Scientist: The target is a DUF6894 family protein from Mesorhizobium: MAHGTTSSPPNLGLESLTDSRNNMPRYFLDLYNGDGLTVDREGQVFDTRERLRREAIRILPDIVRDEILEGDRTAITVKVRDENGRQVFEASLVVSSGWCD

The starting nanobody, numbered sequentially, is: QVQLVESGGGLVQAGGSLRLSCAASGSIGFIAKMGWYRQAPGKQRELVAAIRYTGKINYADSVKGRFTLSRDNAKNTVYLQMNSLKPEDTAVYYCNVRYGADYWGQGTQVTVSS

Folding the sequences together gives this model.
């Protein structure tokens, strides 16, 4: 358990992602939209799990808002991978529809 | 947090060309939607061109064939090449970035004289 000297405004994440030298690792937020994959080649750095989670989730409505919904179900998924290519987080936003006859 | 720096506006004669640029500072992901809106006096702000994360570009009908939007992902910068300018293109042009929230530039004046 490390209680760093980071400033307070609140960071609601309980688990730090930084290493012992306070280096912030880079994460890549790949976007899956049906059978399509858009690879995040640049990545972003995060200091806590909660900041990573919030970022991954908050971008999903932007994508759905701009998409033309096709068929009865649209699923947009962000998969977060670390610098070693391992998936560390996943979030999805699903729109489902159907006529009720 | 995202800050936008716009440049390239000015006064040009009808038939002329201008190139607008908008650089986003701060960390934005590749999924950012970036583009340009414009507002003429007494009119509503309208979309000019926007590029989505897929690379798909939507243009206003009034500018199709004359304006070209492009993006340099390494610089987080979008460019609007405006050719065959007309007096009705006169407006304040605003850069827009959507990445979790909408961010707006301060606007750059484009004036097309006849």
């Amino acid at each position: 358990m490390a209680h760093g000297t980071t400033s307070s405004p609140p960071n609601l994440g309980l688990e730090s992602l930084t290493d012992s030298r306070n280096n912030m690792p880079r994460y890549f937020l790949d976007l899956y939209n049906g059978d399509g994959l858009t690879v995040d080649r640049e990545g972003q750095v995060f200091d806590t799990r909660e900041r990573l989670r919030r970022e991954a989730i908050r971008i999903l409505p932007d994508i759905v808002r701009d998409e033309i919904l096709e068929g009865d179900r649209t699923a947009i998924t962000v998969k977060v991978r670390d610098e070693n290519g391992r998936q560390v987080f996943e979030a999805s936003l699903v729109v489902s529809s159907g006529w009720c006859d | 947090q995202v800050q936008l720096v716009e440049s390239g506006g000015g006064l040009v004669q009808a038939g002329g060309s201008l190139r607008l640029s908008c650089a986003a500072s701060g960390s934005i992901g590749f999924i950012a939607k970036m583009g340009w809106y414009r507002q003429a006096p007494g009119k509503q702000r309208e979309l000019v061109a926007a590029i989505r994360y897929t690379g798909k570009i939507n243009y206003a009908d009034s500018v199709k064939g004359r304006f070209t939007l492009s993006r340099d992902n390494a610089k987080n910068t979008v460019y609007l090449q405006m050719n065959s300018l007309k007096p009705e293109d006169t407006a304040v042009y605003y850069c827009n970035v959507r990445y979790g929230a909408d961010y707006w530039g301060q606007g750059t004046q484009v004036t097309v004289s006849s």

Colleague: All structures and outcomes here are computed, not measured.

Scientist: Does binding get worse or better with Y to K at position 53 and R to E at 98?

Colleague: Worse, the prediction says, so the parent stays. The candidate has no reliable pose. Y53 lay against target L31, T38 and I63, and R98 formed a salt bridge with target D66. Burying lysine or reversing that charge could each hurt.

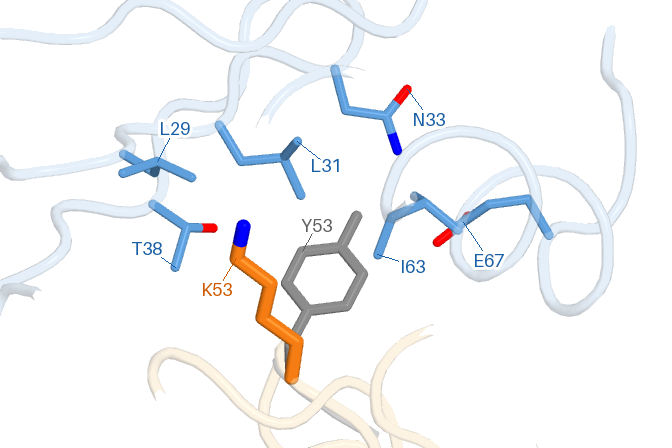
Y to K at 53 on the parent's pose, with old side chain gray, new orange, and target L31, T38 and I63 blue. Each close-up shows one of several predicted models, with close polar atoms joined by dashes; the text counts only contacts that most of the models share.

Scientist: With F to M at 30, A to S at 32, R to S at 52 and Y to L at 53, is the binder less sticky?

Colleague: No, it is predicted to be stickier, and becomes the parent. The pose shifts. In CDR1, residue 30 leaves target T38 and V39 for I59, and its backbone hydrogen-bonds to target E55 and R58. S32 adds a hydrogen bond to target D62, while residues 52 and 53 lose theirs. No single change can take the credit.

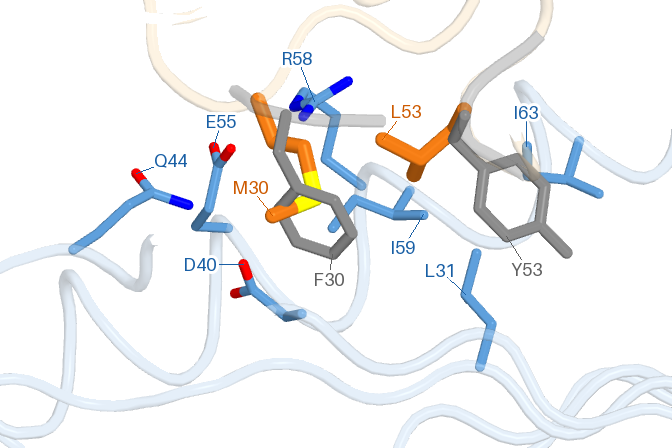
F to M at 30 and Y to L at 53, overlaid near target L31, D40 and I59.

Scientist: What consequence do K to P at 33 and G to L at 100 have?

Colleague: Predicted binding becomes far weaker, with no dependable pose. Proline cannot keep K33's salt bridge to target D66, and leucine may crowd the spot where G100's backbone bonds to target D62 and R65.

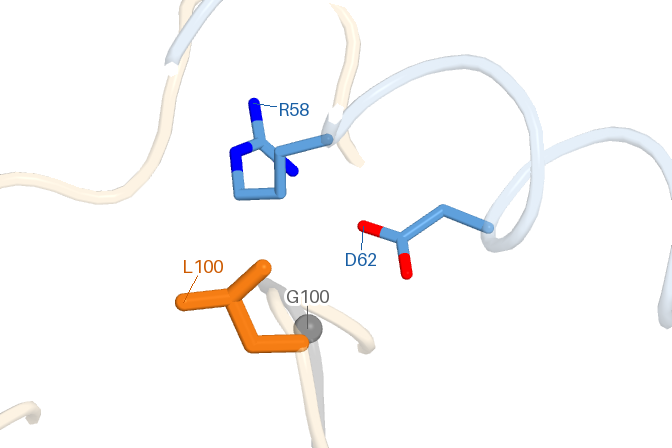
G to L at 100 on the parent's pose, near target R58 and D62.

Scientist: If we make L to F at 53, K to T at 56, G to N at 100 and D to Q at 102, do we lose affinity?

Colleague: Yes, predicted affinity falls, and the pose is uncertain. K56 and D102 had little or no target contact, so suspicion falls on added bulk at 53 or 100, though neither is isolated.

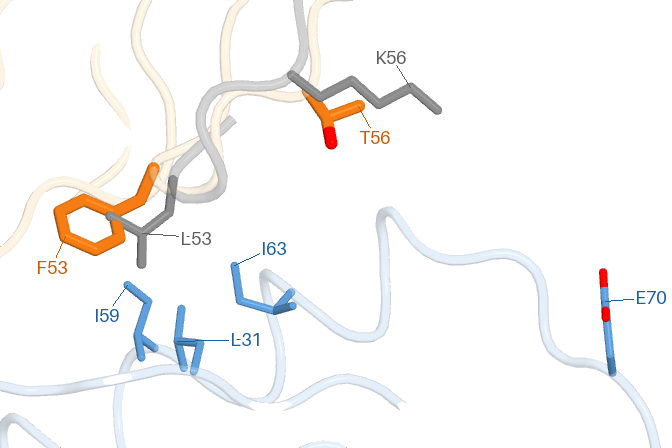
L to F at 53 and K to T at 56, with target L31, I63 and E70.

Scientist: Does S to L at 52 improve recognition?

Colleague: Yes, modelled recognition improves, and this becomes the parent. Serine made no steady contact, and leucine only grazes target E67, so the benefit may be indirect. M30 now reaches target L29, and S32 and R98 gain hydrogen bonds to target R58 and D62, respectively.

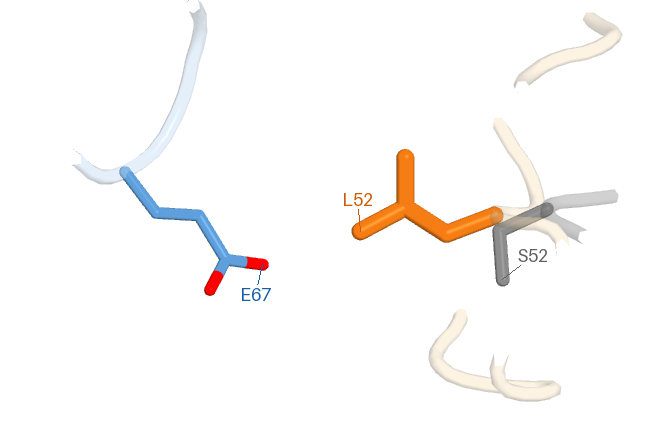
S to L at 52, beside target E67.

Scientist: Is binding worse or better with T to S at 54 and Y to I at 99?

Colleague: Much worse, as modelled. In CDR3, Y99 rested on target E55 and R58 and hydrogen-bonded to E55. Isoleucine, shorter and without a hydroxyl, hardly reaches the target, and K33 loses its salt bridge too. Residue 54 is marginal either way, so losing tyrosine is the likelier cause.

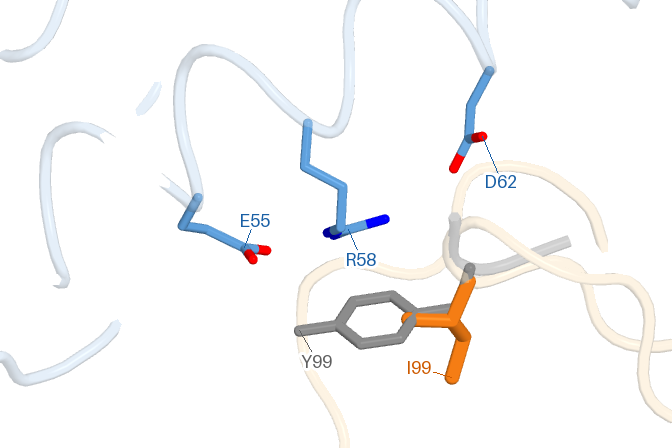
Y to I at 99, with target E55, R58 and D62.

Scientist: Does G to E at 100 make the binder less sticky?

Colleague: Yes, far less sticky in the prediction. Glutamate meets target R58, but the backbone bond to target R65 goes, as does Y99's bond to target E55. A side chain here probably disturbs the loop's close fit, and this one brings negative charge near target D62.

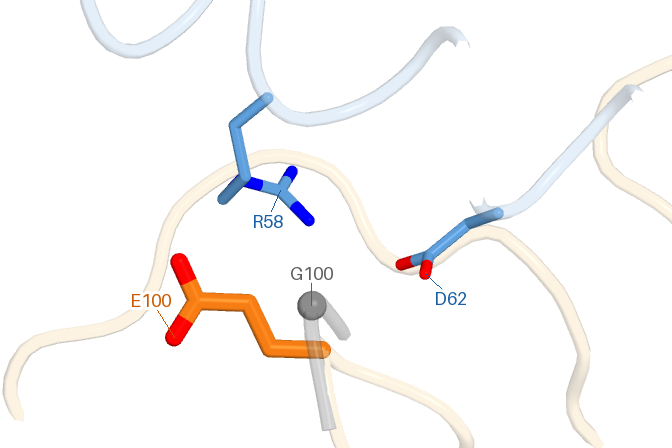
G to E at 100, with target R58 and D62.

Scientist: What follows from M to F at 30 and L to Y at 53?

Colleague: Computed binding becomes stronger, giving a new parent. Both starting residues return, but with different partners. F30 trades methionine's contacts with target D40 and I59 for Q44, F46 and E55, keeping L29. Y53 spreads from target I59 across L29, L31, T38 and I63, and hydrogen-bonds to the target's L29 backbone. Broad rings seem to suit this largely hydrophobic surface.

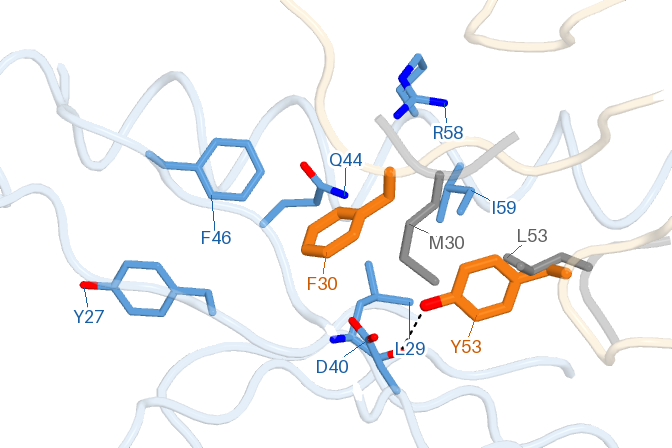
M to F at 30 and L to Y at 53, with target L29, F46 and I59.

Scientist: Do we lose affinity with G to H at 29 and Y to F at 53?

Colleague: Yes, it is expected to fall, although H29 gains hydrogen bonds to target V45 and R51. F53 loses the bond to target L29 and the contact with T38, and F30 loses its backbone bond to target E55. Either the missing hydroxyl or the added bulk at 29 could be responsible.

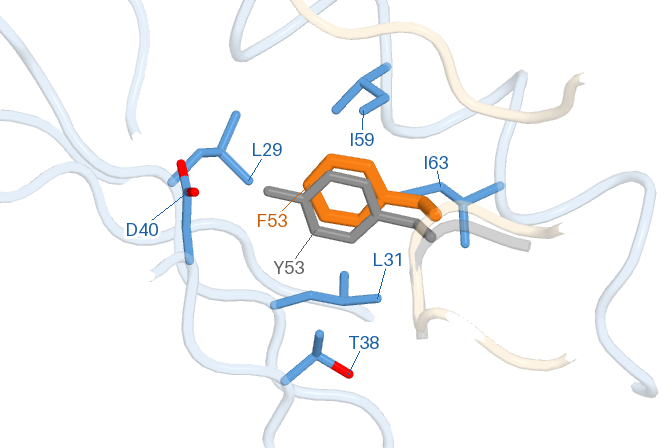
Y to F at 53, with target L29, L31 and T38.

Scientist: Do F to V at 30 and S to N at 32 improve recognition?

Colleague: No, predicted recognition worsens greatly, and no convincing pose emerges. Valine probably cannot span target L29 and F46 as the ring did, while asparagine may be too large for serine's place against target I59 and D62.

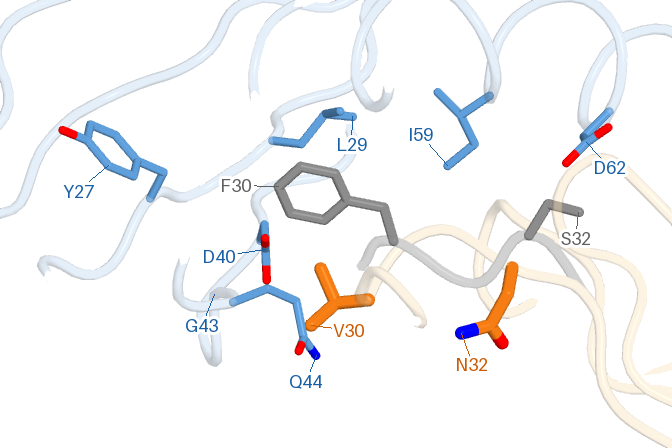
F to V at 30 and S to N at 32 on the parent's pose, near target L29, I59 and D62.

Scientist: Does binding get worse or better with L to S at 52 and T to Y at 54?

Colleague: Far worse, by the prediction. Residue 52 loses its contact with target D66. Unlike the marginal threonine, Y54 covers target L31, T38 and D40 and bonds to the L29 backbone, but Y53 loses its hold on L29 and L31. The neighboring rings appear to compete for one site.

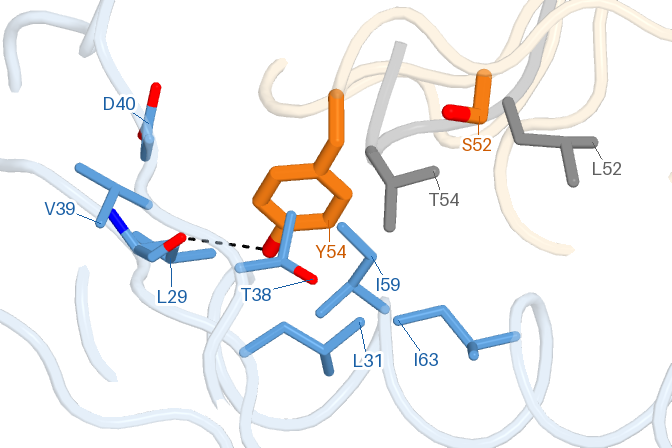
T to Y at 54 and L to S at 52, overlaid near target L29, L31 and T38.

Scientist: With I to V at 31 and L to K at 52, is the binder less sticky?

Colleague: Yes, much less, as computed. Residue 31 loses its faint contact with target I59, and residue 52 leaves target D66, only brushing E67 despite the opposite charge. The pose shifts, taking F30 from target L29, Q44 and F46 to L31 and I59. Which change drives this is unclear.

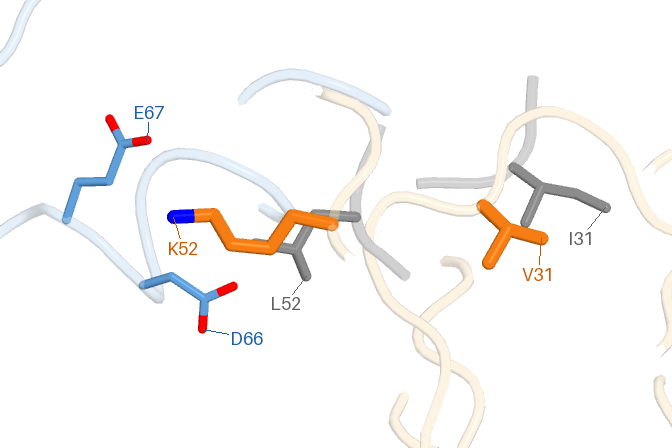
L to K at 52 and I to V at 31, with target D66 and E67.

Scientist: What consequence does T to L at 54 have?

Colleague: Predicted binding becomes much weaker. Leucine presses on target L31, T38 and D40, but Y53 loses target T38 and S32 loses target I59. As with tyrosine here, extra bulk seems to displace neighbors, though these few losses hardly explain so large a drop.

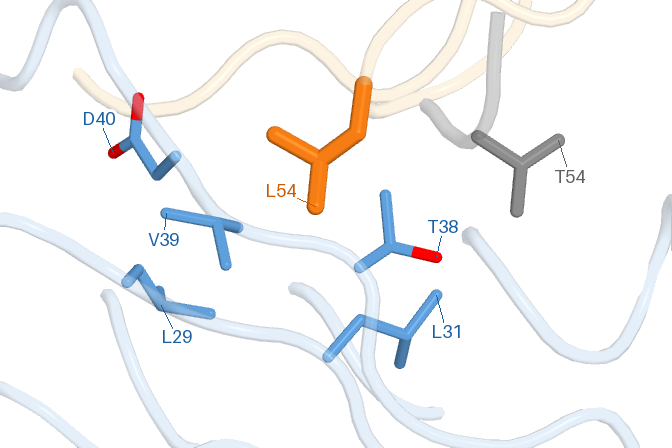
T to L at 54, with target L31, T38 and D40.

Scientist: If we make R to W at 98, do we lose affinity?

Colleague: Yes, modelled affinity falls. Tryptophan keeps contact with target D62 and R65, bonds to D62 and removes the like-charge pairing with R65. But it gives up the salt bridge to target D66, which apparently matters more.

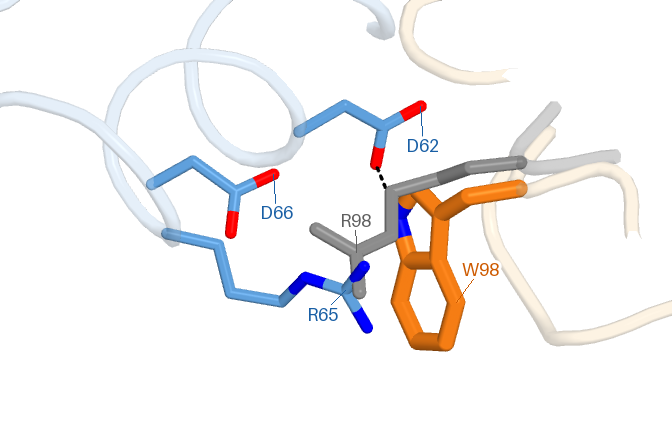
R to W at 98, with target D62, R65 and D66.

Scientist: Does R to K at 98 improve recognition?

Colleague: No, predicted recognition is about the same, so the parent stays. Lysine keeps the bridge to target D66. Binder D102 loses its bridge to target R65 with both lysine and tryptophan, which points to the charge at 98 as the difference between them.

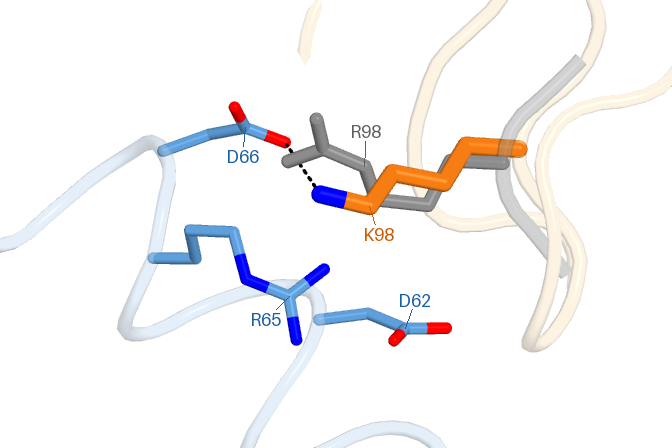
R to K at 98, with target D62, R65 and D66.

Scientist: Is binding worse or better with F to Y at 30, T to Q at 54, R to W at 98 and Y to T at 99?

Colleague: Far worse in the prediction, without a trustworthy pose. Tryptophan at 98 is already unfavorable alone, threonine probably cannot make Y99's bonds to target R51 and E55, and residue 54 grows again. The effect of Y30 cannot be separated out.

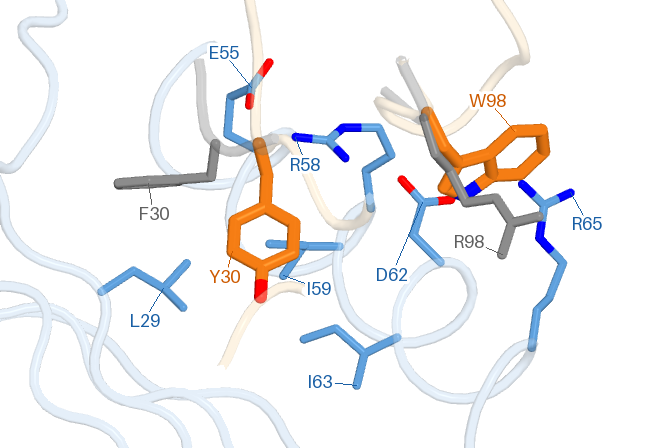
F to Y at 30 and R to W at 98 on the parent's pose, near target L29, D62 and R65.

Scientist: Which design comes out best?

Colleague: The standing parent, whose only net changes are A to S at 32 and R to L at 52. It has a confidently modelled interface and is predicted to bind far better than the start.

Its sequence is: QVQLVESGGGLVQAGGSLRLSCAASGSIGFISKMGWYRQAPGKQRELVAAILYTGKINYADSVKGRFTLSRDNAKNTVYLQMNSLKPEDTAVYYCNVRYGADYWGQGTQVTVSS

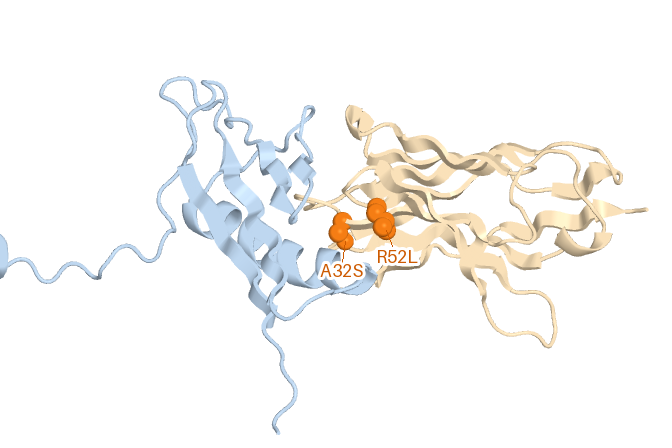
The final complex, target pale blue and binder pale orange, with changed side chains as orange spheres.

Scientist: What does this target want from a binder?

Colleague: The predictions favor aromatic rings on its hydrophobic surface: F30 against target L29 and F46, and Y53 across target L29, L31, I59 and I63. They favor Y99 bonding to target R51 and E55, and positive charges facing target D66, from K33 and either arginine or lysine at 98. Leucine suits 52, and the small S32 and G100 fit close to target D62. They disfavor bulk at 54, a side chain at 100 and loss of the charge at 98, even when the replacement makes new contacts of its own.